The starting design was a 75-residue minibinder that laid two helices against TsaE, a bacterial protein involved in tRNA modification. The structures were generated by a model and the binding effects were predicted from them, so nothing here was measured.

Target sequence: MKRVRLKSRSPEETRVLGEALGSFLDRGDVVTVSGELGAGKTCLAQGVALGLGVRDRVTSPTFTIIQEYDGRVPFYHIDLYRLRDAGDLEGLGFEDYIHGDGVVLIEWPGLVEGILPAARLEVEISLPDGENDREILLTPVGPRFEVLLVEFERRAKEIGSLVIACD

Starting design: MNREELEELLRDLKEILKDYEKYVRKYEKTLKRMKEAGSDSEEIERLEKKIRRYKRIIKFLKKQIEKVEEEIEEQ

Predicted complex (target, then binder):
């Protein structure tokens, strides 16, 4: 399993990397994004939406948990930060989204890790010394995302992002 | 949360609920026009599914509003 590790020096760089990632995503793909509050998860989500051709302004769906957008395929932006009760996931129809016809991006995926599809992309954003720089670690789960990450890594190098070799 | 914070949350939740109820009413009107026009059955089904998803969000918001109202009353 080959992971990709990138350095992002600004919110704009995070959005550009997200846009590149979004350009490789397609219906049925699930992406999780973890990291501390303020790490840049929503900036990455905005980039992914842009890469999917979403025209609307993308913001974290703090109160609705789920926000739907229209791009070249549906984009479902899910933020589980405020969700306290697993029964509410069932009521919202969470499994219909992750097995559905669009791209799903989940911020704060901890509550749902046990029910995610076997094929998914896991993204972790961290602040490695408390600086403004971010480290973005992408872990492919399943062959679909192993292949996708090879192409994404090539694109990230073309953009001029600092790619740190990973295991 | 203190009472003031709970009351602000309640106002925000109620405003979002109003927005989603408007979206559903709009989509239900669109669905009616599509059925009367004989639109493609896959497009009709997709909109029907979207309406059902939005109604689940509405139900969730109503549940959260009730919880916040109960918490305010306990203060």

On the binder's first helix, Leu9, Leu13 and Ile16 gathered around the target's Phe63, while Tyr20 touched its Thr64 and hydrogen-bonded to its Gln67. The second helix set Ile57 against target Thr64, and Phe60 against target Ile65, Leu83, Asp88 and Leu92. Around them, the binder's Lys50, Arg53, Arg56 and Lys63 formed salt bridges with the target's Asp70, Glu68, Asp96 and Asp88, respectively.

The first design changed tyrosine 23 and isoleucine 57 to methionine and was a better predicted binder. Position 23 made no lasting contact either way, and Tyr20 lost its hydrogen bond to target Gln67. Met57, however, kept target Thr64 and also reached Leu92, so its flexible hydrophobic chain may have supplied the gain. This became the best design so far.

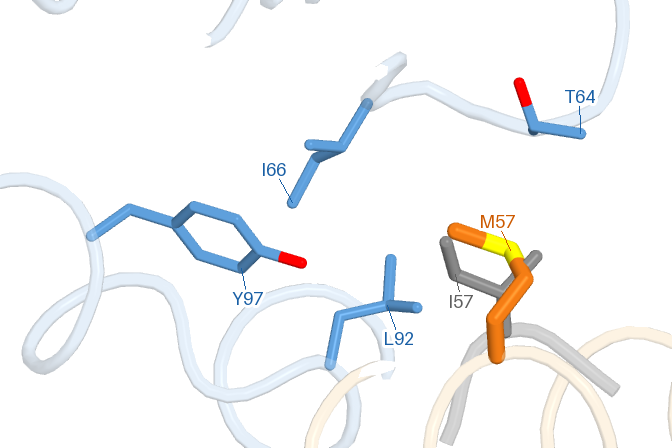
Isoleucine 57 to methionine near target Thr64 and Leu92, with the old side chain gray, the new one orange and target residues blue. Each close-up shows one of several predicted models, with close polar atoms joined by dashes; the text counts only contacts that most of the models share.

Changing aspartate 12 and leucine 13 to tryptophan, arginine 53 to tyrosine and methionine 57 to phenylalanine gave a far poorer predicted binder. It could not be placed reliably on the target. Four aromatic groups may have crowded the interface, and tyrosine could not reproduce Arg53's salt bridge to target Glu68.

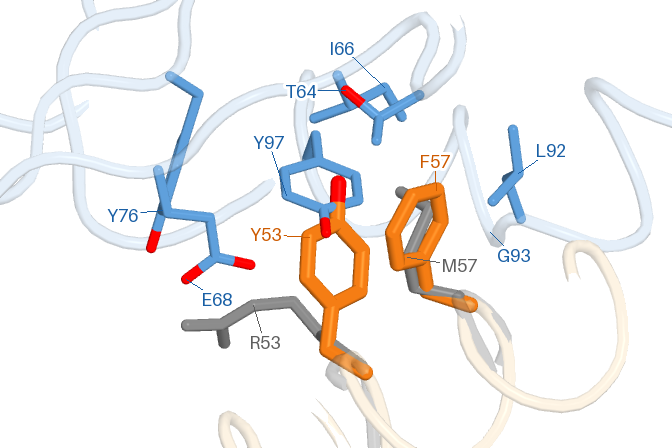
Arginine 53 to tyrosine and methionine 57 to phenylalanine, overlaid on the earlier pose near target Glu68, Leu92 and Tyr97.

Lysine 50 to histidine with phenylalanine 60 to aspartate was expected to hurt greatly. The binder's position became uncertain. Histidine is a short, mostly neutral partner for target Asp70, while aspartate would put a negative charge where a ring had rested against target Leu92 and the likewise negative Asp88.

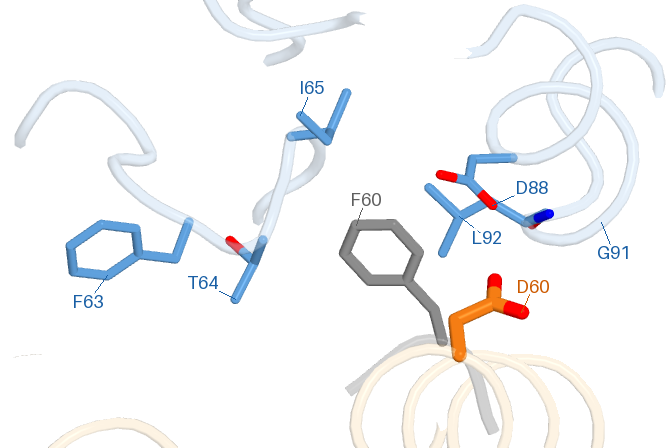
Phenylalanine 60 to aspartate, overlaid on the earlier pose near target Ile65, Asp88 and Leu92.

Lysine 63 to methionine with glutamine 64 to glutamate was predicted to be very harmful. Lys63 had bridged the target's Asp85 and Asp88, whereas methionine found no partner and Glu64 brought a like charge close to Asp88. Attraction had probably given way to repulsion.

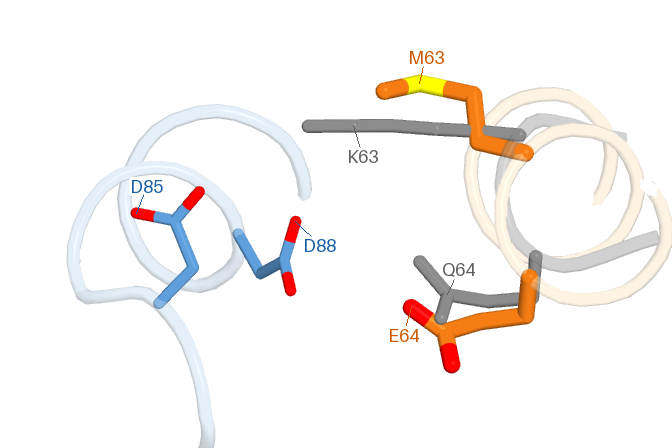
Lysine 63 to methionine and glutamine 64 to glutamate beside target Asp85 and Asp88.

Leucine 13 to threonine, methionine 57 to glycine, glutamine 64 to methionine and lysine 67 to serine together made a much poorer predicted binder. No dependable pose emerged. The binder's Leu13 had covered target Phe63 and its Met57 had covered Thr64 and Leu92, so shrinking both plausibly removed too much hydrophobic surface.

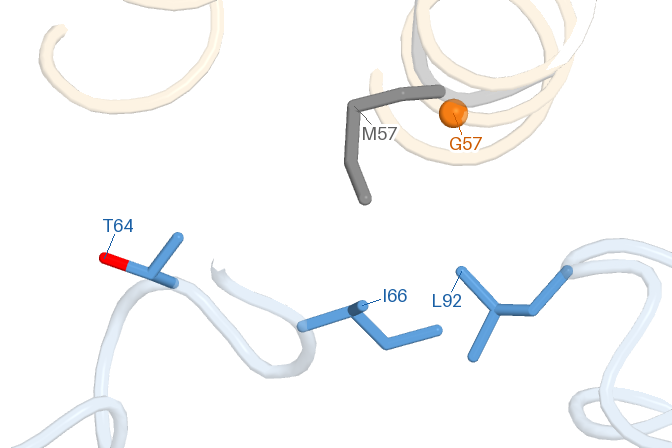
Methionine 57 to glycine near target Thr64, Ile66 and Leu92.

Arginine 46 to glutamate with lysine 63 to glycine was expected to do considerable harm. Glu46 put a negative charge near target Asp101, which arginine had only grazed, and glycine gave up the bridges to target Asp85 and Asp88. Glycine also tends to loosen a helix.

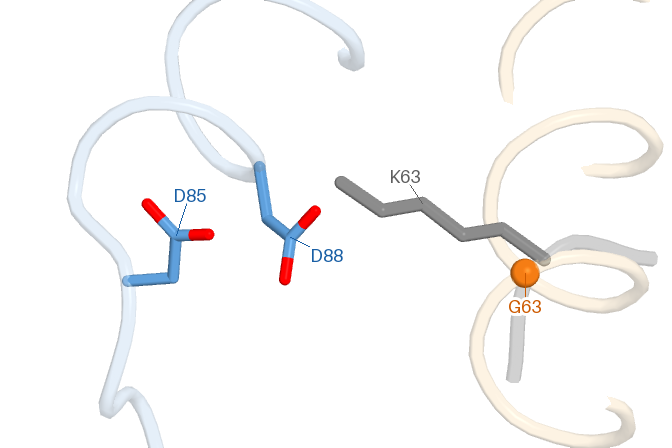
Lysine 63 to glycine beside target Asp85 and Asp88.

With lysine 50 to tyrosine and phenylalanine 60 to tryptophan, the design was a far poorer predicted binder. Its placement was unresolved. Tyrosine offered no charge for target Asp70, and tryptophan may have been too broad for the site beside target Leu92.

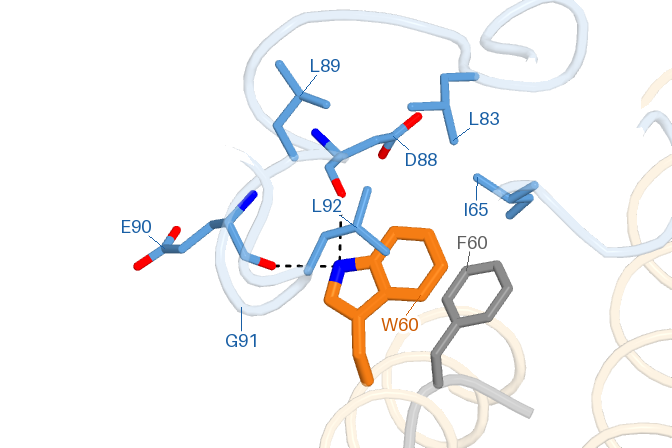
Phenylalanine 60 to tryptophan near target Ile65, Asp88 and Leu92.

Glutamate 15 to isoleucine with phenylalanine 60 to alanine was predicted to be highly harmful. Again, no trustworthy arrangement was found. Since Glu15 had made no lasting contact, the likelier cause was removal of the ring that lay against target Ile65 and Leu92.

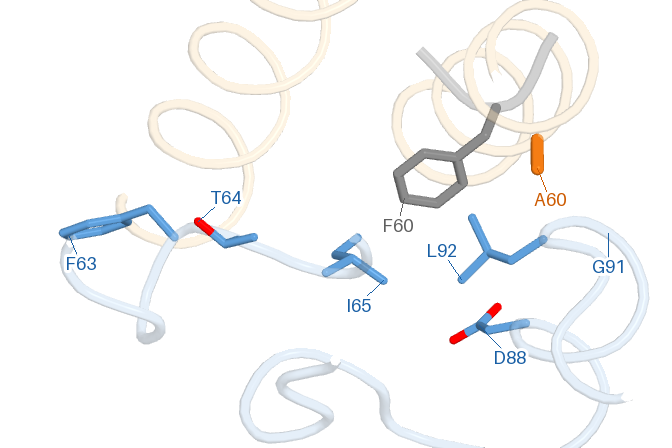
Phenylalanine 60 to alanine near target Ile65, Asp88 and Leu92.

Aspartate 19 to asparagine, lysine 50 to arginine, and glutamines 64 and 75 to leucine yielded a better predicted binder. Asn19 gained a hydrogen bond to the backbone of target Phe63. Arg50, with its broad charged tip, bridged target Glu68 as well as Asp70. Leu64 settled against target Asp88, while Leu75 stayed clear of the interface. The pose also shifted: binder Leu9 and Leu13 left Phe63, Met1 and Leu9 met target Arg84, and Asp12 met target Arg82. No single replacement could be credited, and all four passed into the best design so far.

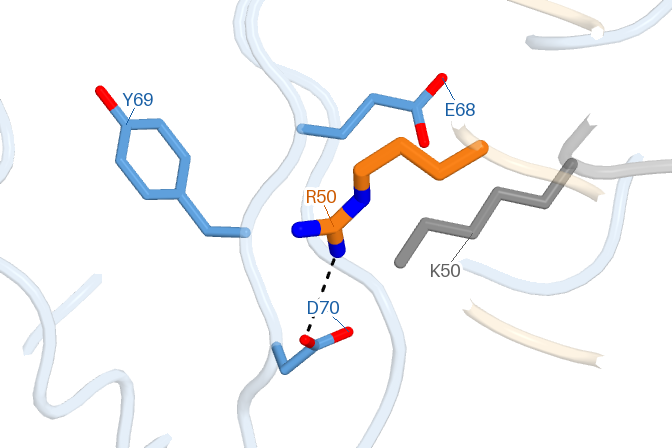
Lysine 50 to arginine beside target Glu68 and Asp70.

Leucine 6 to aspartate, glutamate 15 to glutamine, leucine 61 to valine and leucine 64 to asparagine were together expected to hurt badly. Asp6 gained a salt bridge to target Arg84 and Gln15 stayed on target Phe63, but Val61 lost a light touch on target Ile65 and Asn64 drew back from Asp88. Losing three leucines may also have weakened the packing between the binder's helices.

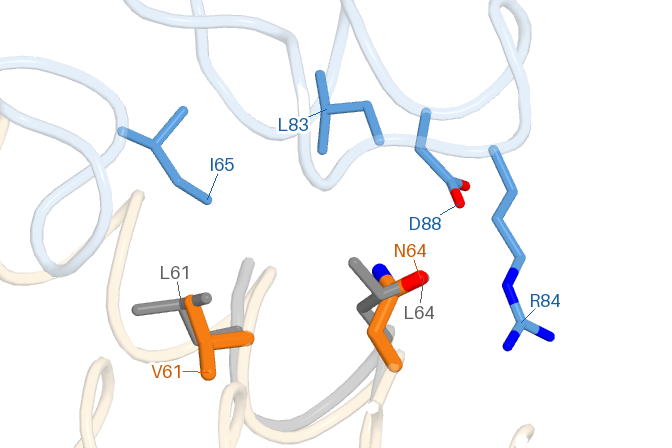
Leucine 61 to valine and leucine 64 to asparagine near target Ile65 and Asp88.

Isoleucine 16 to valine with glutamate 71 to aspartate produced a poorer predicted binder. Asp71 preserved the salt bridge to target Arg84. Valine still touched target Phe63 and Thr64 but no longer Ile65, suggesting that even one carbon of reach mattered.

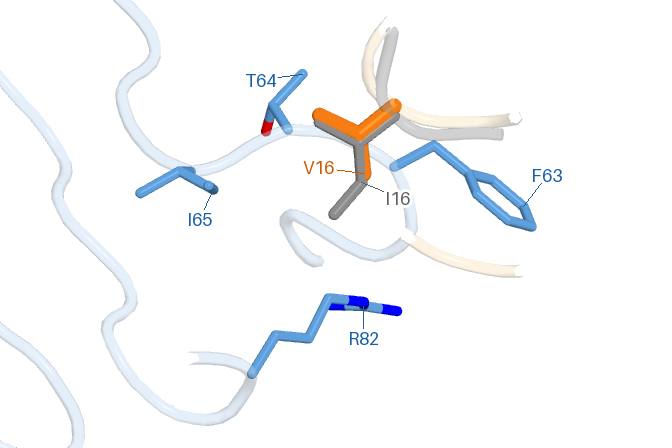
Isoleucine 16 to valine near target Phe63, Thr64 and Ile65.

Leucine 13 to tyrosine with methionine 57 back to isoleucine was predicted to be helpful. Leu13 had been out of contact since the shift, whereas tyrosine lay against target Arg82 and hydrogen-bonded to its backbone. Ile57 touched target Ile66 and Leu92 just as methionine had, so Tyr13 was the likelier source of the gain. Although the binder's Leu64 and Lys67 lost contacts with target Asp88, this became the best design so far.

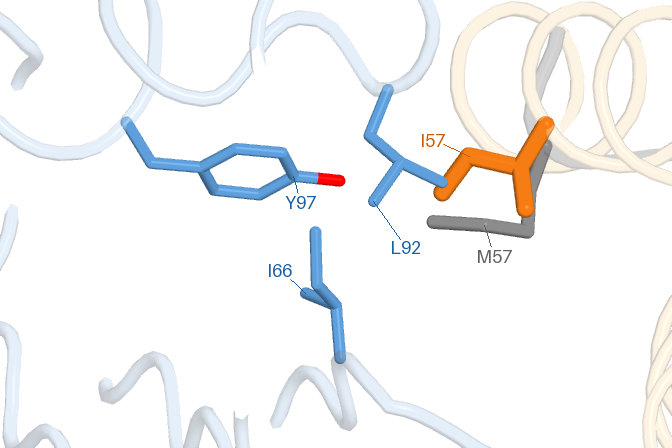
Methionine 57 to isoleucine near target Ile66 and Leu92.

Leucine 9 to lysine, arginine 53 to alanine, arginine 56 to lysine and leucine 64 to tyrosine made a far poorer predicted binder. Its pose could not be established. Alanine could reach neither target Glu68 nor Tyr97 as Arg53 had, and Lys9 may have been repelled by target Arg84.

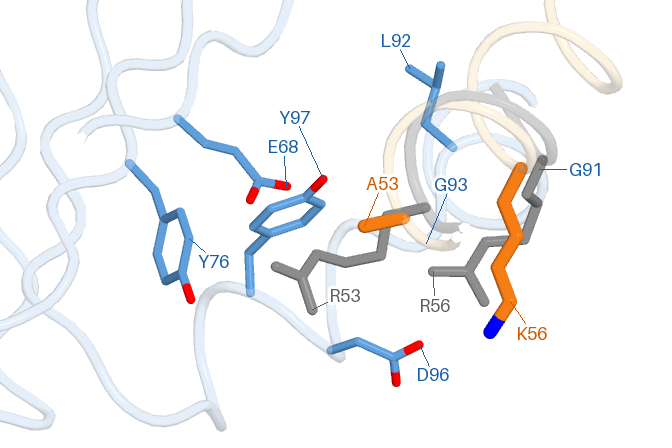
Arginine 53 to alanine and arginine 56 to lysine, overlaid on the earlier pose near target Glu68, Asp96 and Tyr97.

Changing asparagine 19 and methionine 23 to phenylalanine, arginine 53 to lysine and arginine 56 to glutamine was expected to hurt severely. The rings touched target Thr64 and Gln67, but the hydrogen bond from position 19 disappeared, as did the salt bridges to target Glu68 and Asp96. Lys53 kept the charge and the contact with target Tyr97, hinting that the Glu68 bridge depended on arginine's reach.

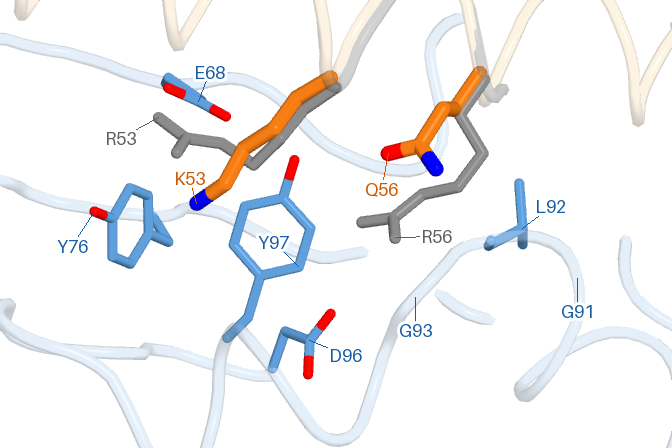
Arginine 53 to lysine and arginine 56 to glutamine near target Glu68, Asp96 and Tyr97.

Leucine 9 to valine, tyrosine 20 to phenylalanine, tyrosine 27 to methionine and arginine 56 to histidine were jointly predicted to be very harmful. Val9 still touched target Arg84, and position 27 lost only a glancing contact. Without a hydroxyl, Phe20 dropped the hydrogen bonds to the backbone of target Thr64 and Ile66, while His56 left target Asp96 unpaired. These losses apparently outweighed new contacts made by the binder's Tyr13.

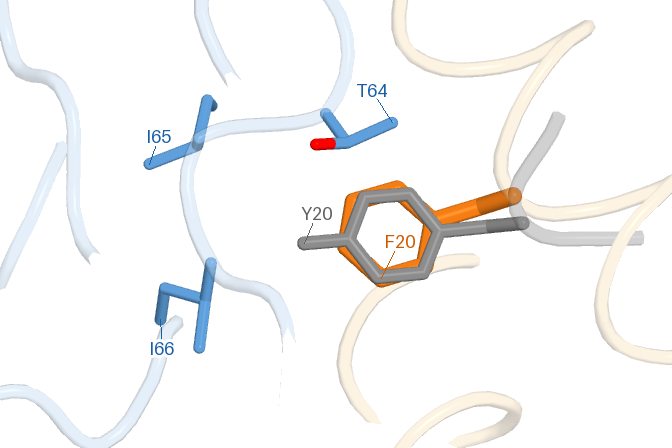
Tyrosine 20 to phenylalanine beside target Thr64 and Ile66.

Tyrosine 20 to arginine with lysine 29 to glutamate gave a poorer predicted binder. Arg20 retained the packing on target Thr64 and both backbone hydrogen bonds, and position 29 remained out of contact, so the contacts did not explain the decline.

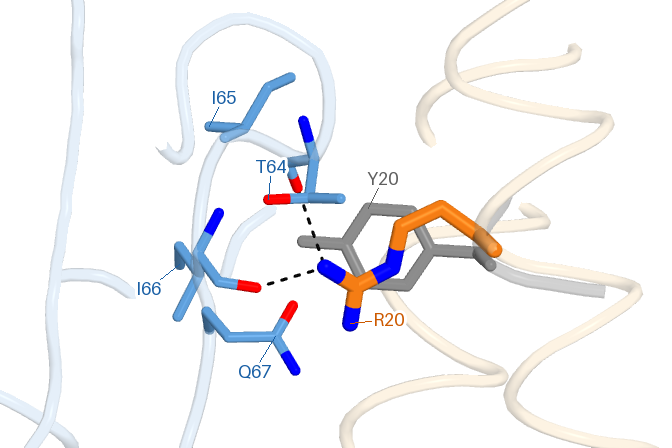
Tyrosine 20 to arginine beside target Thr64 and Ile66.

Isoleucine 57 to phenylalanine with glutamate 71 to methionine was expected to hurt substantially. The ring kept target Leu92 but traded Ile66 for Ile65, and methionine abandoned the salt bridge to target Arg84. The binder's Tyr13 also lost its hydrogen bond to target Arg82, perhaps because the bulkier ring disturbed the fit.

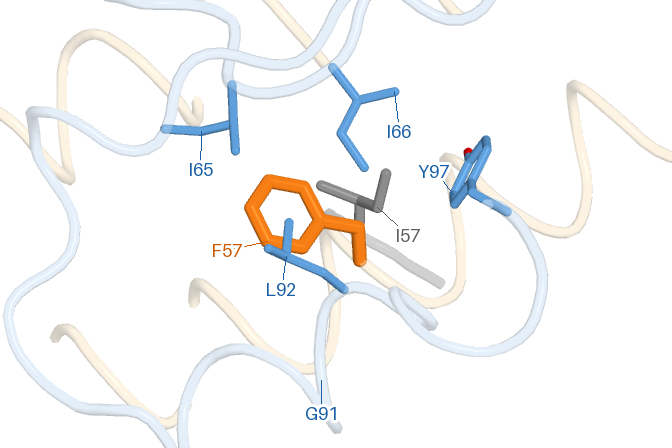
Isoleucine 57 to phenylalanine near target Ile65, Ile66 and Leu92.

The best design overall was therefore the one that introduced Tyr13 and restored Ile57, while retaining Asn19, Met23, Arg50, Leu64 and Leu75. It was a far better predicted binder than the start, with a confidently modelled interface.

Final design: MNREELEELLRDYKEILKNYEKMVRKYEKTLKRMKEAGSDSEEIERLEKRIRRYKRIIKFLKKLIEKVEEEIEEL

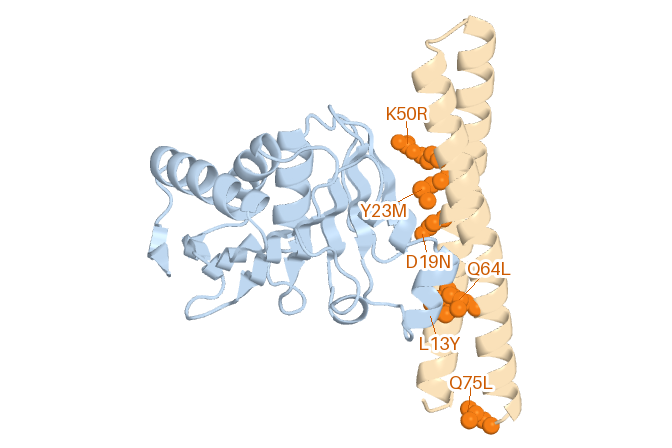
The final complex, with the target pale blue, the binder pale orange and side chains that differ from the start as orange spheres.

Although replacements were always tested in groups, the predictions favored a hydrophobic center with a polar rim. At the center, the binder's Ile16 covered target Phe63 to Ile65, isoleucine or methionine at 57 met target Leu92, and Phe60 lay beside it. Binder Tyr13, Asn19 and Tyr20 supplied hydrogen bonds to the target's loop and strand backbone. Arginines at binder positions 50, 53 and 56 suited target Asp70, Glu68 and Asp96, and an acid at 71 suited target Arg84. Lysine at binder position 63 also appeared worth keeping, though its bridges were seen only in the earlier pose. The predictions argued against shrinking the central side chains, placing a ring at 57, exchanging Phe60, removing the basic residues or bringing negative charge near the target's aspartates.